# Substitutions in a nanobody designed against the methyltransferase EFM7

The target was EFM7, a fungal protein N-terminal and lysine N-methyltransferase.

Target sequence: MSSDSDIEIDGNIFEEPEGYLPPPPEPTFETYTRDSKYVKDGQPANVRMRLVGKSPLWGHLLWNAGKVTADYMDLKRDEWITGKTVLELGAAAALPSLLASLTADNVVITDYPDPDLIDNINENVKLLRESVPNGAKLPITVEGYIWGNPVDDLLNAKNQNGRKFDLIILSDLIFNHSEHEKLIRTCDKCLAPDGKLFVVFTHHRPKLADKDLAFFPTAKEQAGFKSERIIEKKMTPMFEEEEETAHIRSMVYGYVVTR

Starting nanobody: QVKLQQSGGGLVQPGGSLRLSCAASESIDDINIMGWYRQAPGNQRELVATIAFDGSKYYADSVKGRFTISRDNAKNTVYLQMNNLEPGDTAVYYCNLDLPFLWSIIESYWGQGTQVTVSS

Co-folded model of the target and the binder:
Amino acid sequence: MSSDSDIEIDGNIFEEPEGYLPPPPEPTFETYTRDSKYVKDGQPANVRMRLVGKSPLWGHLLWNAGKVTADYMDLKRDEWITGKTVLELGAAAALPSLLASLTADNVVITDYPDPDLIDNINENVKLLRESVPNGAKLPITVEGYIWGNPVDDLLNAKNQNGRKFDLIILSDLIFNHSEHEKLIRTCDKCLAPDGKLFVVFTHHRPKLADKDLAFFPTAKEQAGFKSERIIEKKMTPMFEEEEETAHIRSMVYGYVVTR
Amino acid sequence: QVKLQQSGGGLVQPGGSLRLSCAASESIDDINIMGWYRQAPGNQRELVATIAFDGSKYYADSVKGRFTISRDNAKNTVYLQMNNLEPGDTAVYYCNLDLPFLWSIIESYWGQGTQVTVSS
Repeated sequence: MSSDSDIEIDGNIFEEPEGYLPPPPEPTFETYTRDSKYVKDGQPANVRMRLVGKSPLWGHLLWNAGKVTADYMDLKRDEWITGKTVLELGAAAALPSLLASLTADNVVITDYPDPDLIDNINENVKLLRESVPNGAKLPITVEGYIWGNPVDDLLNAKNQNGRKFDLIILSDLIFNHSEHEKLIRTCDKCLAPDGKLFVVFTHHRPKLADKDLAFFPTAKEQAGFKSERIIEKKMTPMFEEEEETAHIRSMVYGYVVTR
Repeated sequence: QVKLQQSGGGLVQPGGSLRLSCAASESIDDINIMGWYRQAPGNQRELVATIAFDGSKYYADSVKGRFTISRDNAKNTVYLQMNNLEPGDTAVYYCNLDLPFLWSIIESYWGQGTQVTVSS
């Protein structure tokens, strides 16, 4: 009686020709555990999320800055987050934004408008919403955004209402040296007069650390931004292999940048 | 347009050894992860071992202690030494290069595949 009874399988439309590459491996997940003193009734103590990249080594290479950034969402919550509007650029797994959304007035999460990146952020937002009461009310918008482009879609995101952002998070982005001027242009257009950028990073290429650090004088020259380093932290390696190499790359730096 | 050229592989008896090599057409002395995945017929491609440009390594549980991954950045080459091979290691082995592209994008490149057959 239904069209289901008439289905003749004359070929699965998903069958691959001989020689077709198989699907990629399964994604990697991690759990971030908050310091219990910051966890309020109805909030999660643990945040589970899908990471970008298929090898667990990507977590090792990219995760430290995100964890430190997330720690500060709790540590500076009253001053930086609660009742404030927050933008994250190049969010990847978006852990800092997930934590900020618990008390922020609004959070706009962005990355390059690649479907896999955006889908990953949306999955992580879904996981968070499922872990809290009234998760549907968390004030999160996810947008594809290319650094340096017009910012209208960011300022006009749901619940942003044309306001500039009180906090802009740049977590592990400044190794992209060719993008420094574009990042700064976006920040200059989006940042509220009394807002701050929070710039957290690792020197992934120690020989090019001077190029990473050039972000800050460029920000001053281009947009008049002032910078102060507030974080210099050694992180525990995530994997035991070649601990000396992991140790060298375990330093995380953080800056507050203001008008 | 990075190309990956694999070599090695073949037929070996249980308990034997093989060494796989994979040469990249461009320098790998920068941020990346290289490694090997394998696929037996009817199965999904599975991770075997990966190595980051800084020497950090990861192995699937099924190969720990038997396989060793290494890289030579000067030769743009990654190696997989496979010891104490078992019939369950029979698969097509694919070399992989994952590059972090701007904006947190991971671009993947794959070698052509090489057959490893472990049979008495």

The site on EFM7 combined hydrophobic helical residues (Leu57, Trp58, Leu61) with loops carrying aromatic side chains (Tyr112, Trp147, Phe175) and polar or charged ones (Lys54, Ser55, Asn176, His204, Arg205).

All structures and effects described here were computed predictions, and none was measured in the laboratory. Each trial made substitutions in the template, meaning the best nanobody so far, and was judged against it. Numbering is sequential along each chain, with no antibody scheme applied.

## 1. p.Asn32Thr + p.Asp54Gln

The pair p.Asn32Thr + p.Asp54Gln was predicted to be very harmful. In CDR1, Asn32 had only grazed target Trp58, while Asp54 in CDR2 had formed a salt bridge with target Arg249. Neutral glutamine cannot supply that charge pairing, but the variant could not be placed reliably, so the cause remained uncertain.

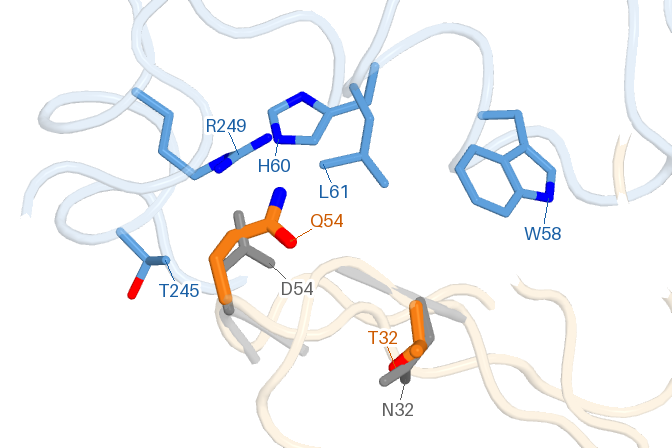
Substitutions p.Asn32Thr + p.Asp54Gln, laid onto the earlier pose near target Trp58 and Arg249, with old side chains gray, new ones orange and target residues blue. These views use one predicted model apiece and draw its polar contacts as dashes; some don't hold up in repeat predictions, and the text doesn't count them.

## 2. p.Asp30Asn + p.Glu107Gly

Together, p.Asp30Asn + p.Glu107Gly were predicted to strengthen binding, and the variant became the template. In CDR1, position 30 traded a salt bridge with target Arg205 for light contact with target Phe175, Asn176 and Arg205. Position 107 in CDR3 had no lasting contact in either form.

The nanobody shifted: its Asp29 backbone hydrogen-bonded to target Arg205, its Phe53 settled against the same arginine, and its Pro100 reached target Phe175. These gains may have outweighed losing the salt bridge and binder Leu102's contact with target Glu179.

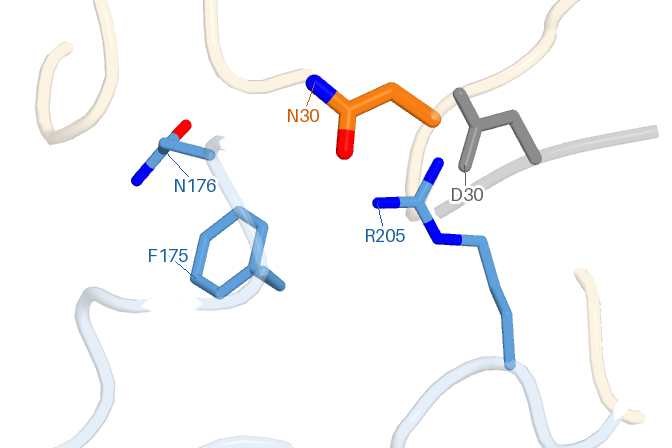
Substitution p.Asp30Asn beside target Phe175, Asn176 and Arg205, with the old binder laid onto the new pose.

## 3. p.Pro100Leu

In CDR3, p.Pro100Leu was predicted to weaken binding greatly. Proline had rested against target Trp58 and Phe175, whereas leucine kept only Trp58. The pose moved, bringing binder Asp54 near the like-charged target Glu241, and a new salt bridge from binder Asp98 to target Lys54 did not compensate. Proline's rigid ring probably helped shape the loop against both aromatics.

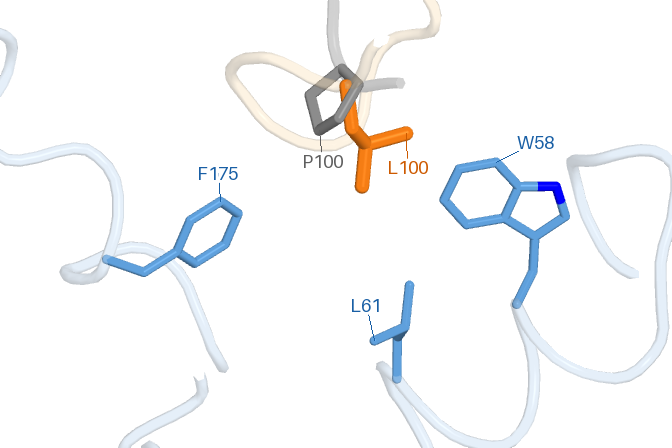
Substitution p.Pro100Leu with target Trp58, Leu61 and Phe175.

## 4. p.Asn30Asp

The reversion p.Asn30Asp was predicted to be harmful. Aspartate regained its salt bridge with target Arg205, and the pose shifted again. Because binder Gly107 stayed, this trial isolated a preference for asparagine at position 30. A charged group is costly to strip of water, which may explain why the neutral amide fared better.

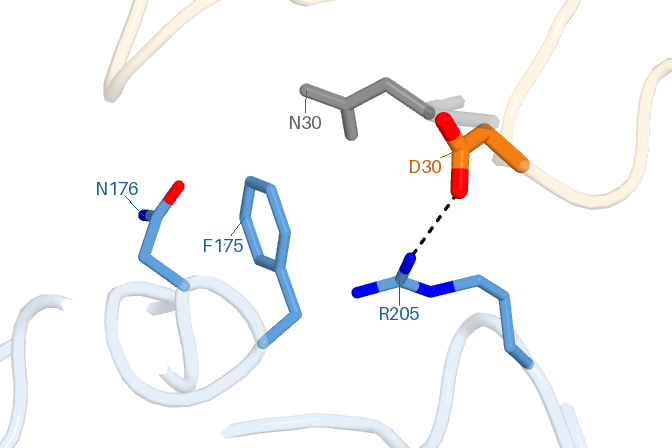
Substitution p.Asn30Asp near target Phe175, Asn176 and Arg205.

## 5. p.Thr50Gln + p.Phe53Gln

Binding was predicted to weaken sharply with p.Thr50Gln + p.Phe53Gln, both in CDR2. Gln50 preserved threonine's hydrogen bond to target Ser55, though its packing moved to target Leu57 in an altered pose. Phe53 had lain against target Leu61, His204 and Arg205, but Gln53 merely brushed the arginine. Losing the broad aromatic face was a plausible cause, although neither substitution was tried alone.

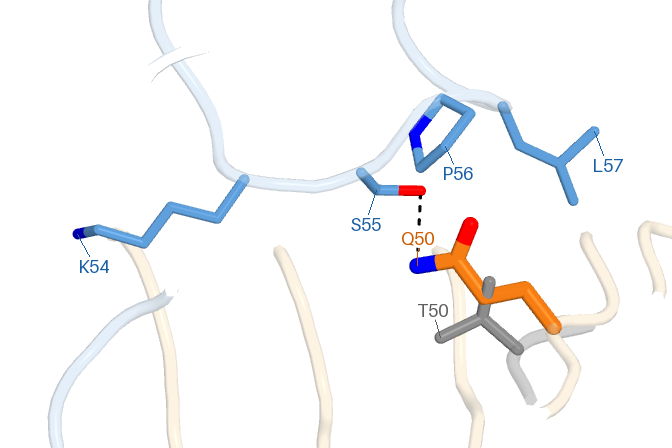
Substitution p.Thr50Gln alongside target Lys54, Ser55, Pro56 and Leu57.

## 6. p.Leu102Gly

The CDR3 substitution p.Leu102Gly was predicted to be helpful and was carried into the template. Leucine had leaned on target Tyr112; glycine instead made a backbone hydrogen bond to target Asn176. Binder Asp29 exchanged its backbone bond to target Arg205 for a salt bridge, and binder Asp98 gained one with target Lys54. Glycine's small size and flexibility may have let the backbone approach a polar partner.

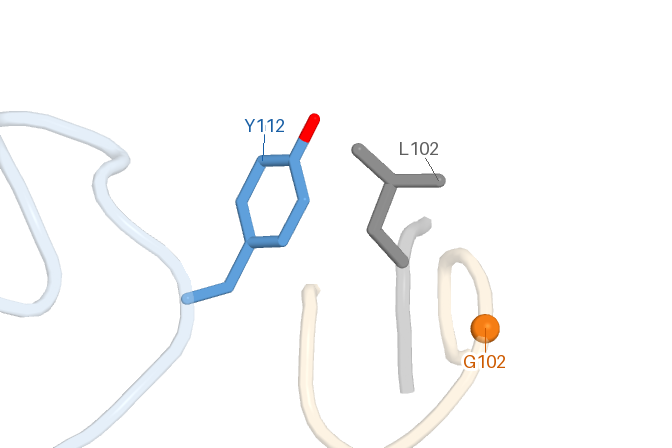
Substitution p.Leu102Gly next to target Tyr112.

## 7. p.Ile31Ala + p.Ala52Met

Combining p.Ile31Ala + p.Ala52Met was predicted to be severely harmful. Ile31 in CDR1 had nestled among target Trp58, Phe175, His204 and Arg205, while Ala52 in CDR2 had skimmed target Leu57 and Leu61. No dependable pose emerged. Alanine may have left a hollow at position 31, or methionine may have crowded position 52.

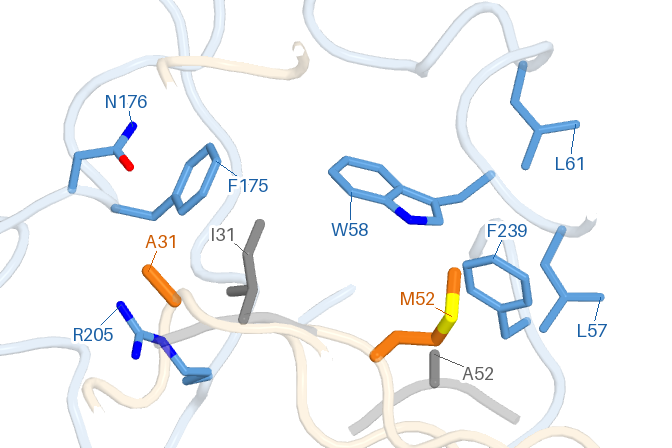
Substitutions p.Ile31Ala + p.Ala52Met among target Leu57, Trp58, Leu61, Phe175 and Arg205.

## 8. p.Ile51Ser + p.Asp54Val

Within CDR2, p.Ile51Ser + p.Asp54Val was predicted to weaken binding substantially. Position 51 stayed in faint contact with target Leu57. Asp54 had only grazed target Leu61, whereas Val54 packed against target Arg249, yet neighbouring binder Phe53 lost target Leu61 and His204. Either substitution might have disturbed the loop that presented this ring.

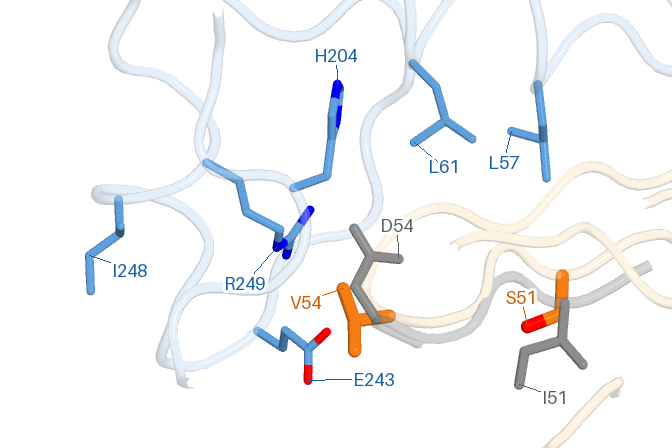
Substitutions p.Ile51Ser + p.Asp54Val with target Leu57, Leu61, His204 and Arg249.

## 9. p.Phe53Leu + p.Ser104Pro

A strongly harmful effect was predicted for p.Phe53Leu + p.Ser104Pro. In the template, Phe53 had covered target Leu61, His204 and Arg205, and Ser104 in CDR3 had hydrogen-bonded to target Asp111. Leucine lacks a flat ring, and proline cannot donate a hydrogen bond. Either could have mattered, but no trustworthy pose was available to show how.

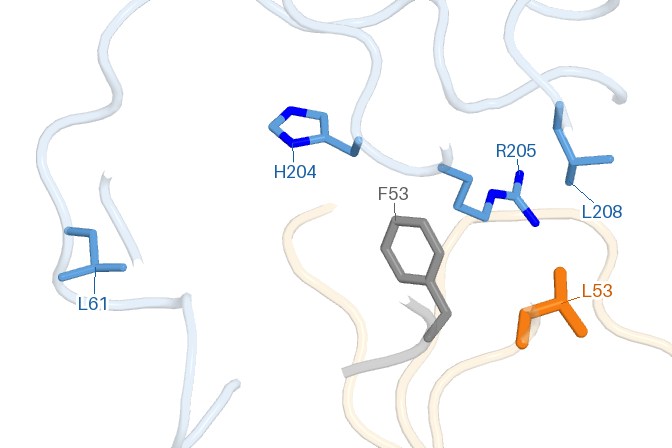
Substitution p.Phe53Leu beside target Leu61, His204, Arg205 and Leu208.

## 10. p.Asp54Val + p.Trp103Thr

With p.Asp54Val + p.Trp103Thr, binding was predicted to weaken greatly. Trp103 in CDR3 had rested on target Trp147, while threonine found no stable partner. In the shifted pose, Val54 met target His204 and Arg249, but binder Phe53 lost target Leu61 and binder Asp98 lost its salt bridge. Both Val54 variants thus loosened Phe53, casting suspicion on valine without isolating it.

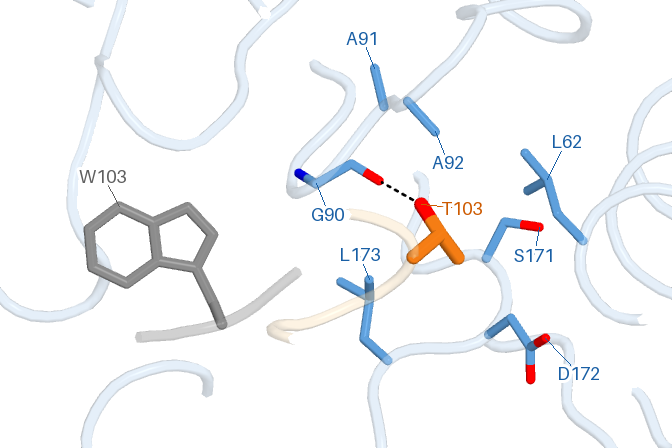
Substitution p.Trp103Thr near target Leu62, Ala92 and Asp172, with the old binder laid onto the new pose.

## 11. p.Ser56Thr

The conservative p.Ser56Thr was predicted to be harmless but no improvement, so the template stayed. In CDR2, serine had lightly touched target Leu57 and His60; threonine, with its extra methyl group, sat more firmly against Leu57 as the pose adjusted. That added packing apparently counted for little.

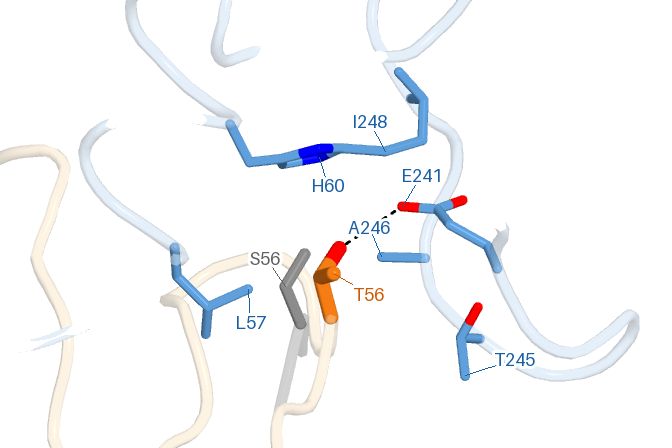
Substitution p.Ser56Thr near target Leu57 and His60.

## 12. p.Ile31Val

On its own, p.Ile31Val was predicted to be harmful. Valine retained target Trp58, Phe175 and Arg205 but no longer reached target His204, and binder Asp29 lost its salt bridge to Arg205. Since valine is just one carbon smaller, this patch seemed to need isoleucine's full reach.

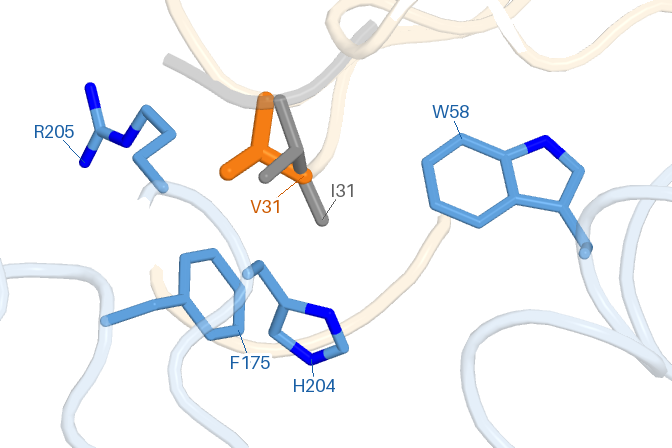
Substitution p.Ile31Val among target Trp58, Phe175, His204 and Arg205.

## 13. p.Asn30Leu + p.Ile31Asn

The adjacent substitutions p.Asn30Leu + p.Ile31Asn were predicted to weaken binding severely. In this template, Asn30 had lain against target Phe175 and hydrogen-bonded to target Asn176, while Ile31 filled the aromatic patch. The variant's placement was unresolved. Reversing the order of polar and hydrophobic side chains probably mismatched them with their surroundings.

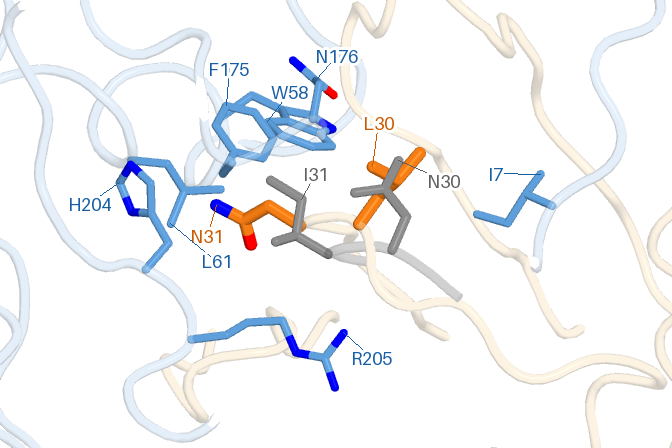
Substitutions p.Asn30Leu + p.Ile31Asn with target Trp58, Phe175, Asn176 and Arg205.

## 14. p.Trp103His + p.Ile106Thr

In CDR3, p.Trp103His + p.Ile106Thr was predicted to be harmless, leaving binding about the same, and was not kept. His103 gave up target Trp147 and just brushed target Asn176; position 106 had no steady partner before or after. As the pose moved, binder Asp98 lost its salt bridge, while binder Phe101 gained target Leu117, perhaps in compensation. Packing against Trp147 therefore appeared dispensable here.

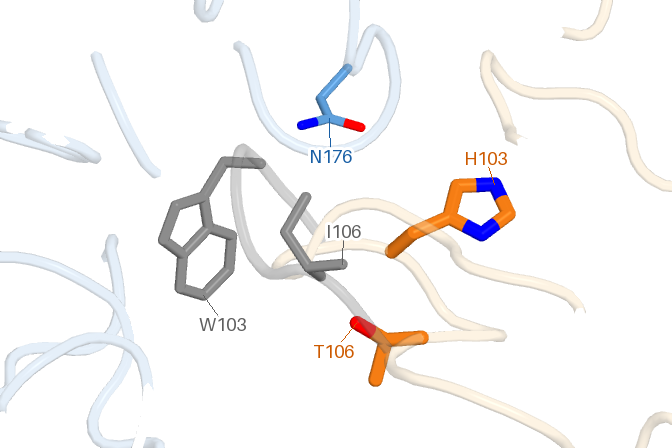
Substitutions p.Trp103His + p.Ile106Thr with target Asn176, the old binder laid onto the new pose.

## 15. p.Asn30Gln + p.Asn32Trp

The CDR1 pair p.Asn30Gln + p.Asn32Trp was predicted to be very harmful. Asn30 had engaged target Phe175 and Asn176, and Asn32 had scarcely reached target Trp58. A longer amide might have misplaced the hydrogen bond, or tryptophan might have lacked room, but without a reliable pose the contacts could not say.

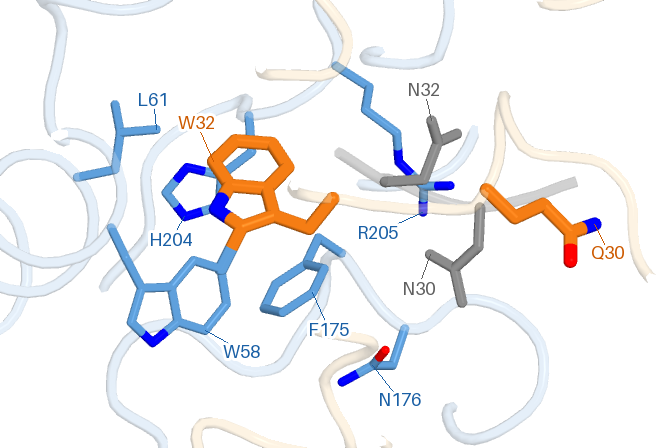
Substitutions p.Asn30Gln + p.Asn32Trp near target Trp58, Phe175 and Asn176.

## The resulting design

The best design came from trial 6 and carried p.Asp30Asn + p.Leu102Gly + p.Glu107Gly. It was predicted to bind far better than the starting nanobody, with a confidently modelled interface.

Final sequence: QVKLQQSGGGLVQPGGSLRLSCAASESIDNINIMGWYRQAPGNQRELVATIAFDGSKYYADSVKGRFTISRDNAKNTVYLQMNNLEPGDTAVYYCNLDLPFGWSIIGSYWGQGTQVTVSS

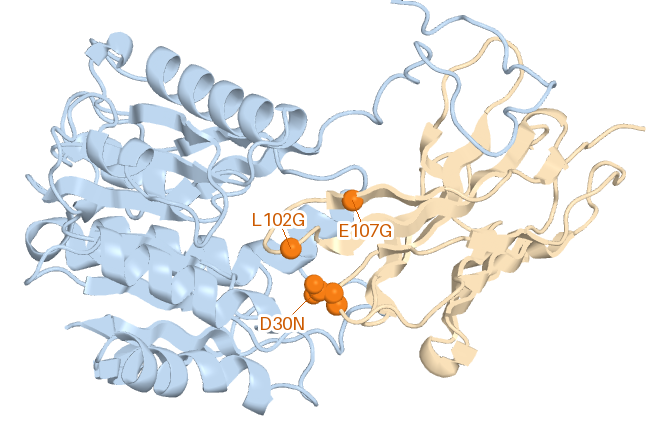
The whole final complex, with the target pale blue, the binder pale orange and side chains differing from the start as orange spheres.

## What EFM7 wanted from a binder

The predictions favored close hydrophobic packing around target Trp58, Leu61, Phe175 and His204, supplied by binder Ile31, rigid Pro100 and probably aromatic Phe53. Beside target Asn176, they favored neutral Asn30 and small Gly102, both hydrogen-bonding to it.

Other binder contacts supported the modelled interface but were never tested singly: Ile33 and Tyr58 against target Leu57, hydrogen bonds from Thr50 to target Ser55 and Ser104 to target Asp111, and salt bridges from Asp29 to target Arg205 and Asp98 to target Lys54. The binder tolerated Thr56, and His103 together with Thr106.

The predictions argued against shortening binder Ile31, replacing Pro100 with leucine, restoring Asp30, and making CDR2 changes that reduced Phe53's packing.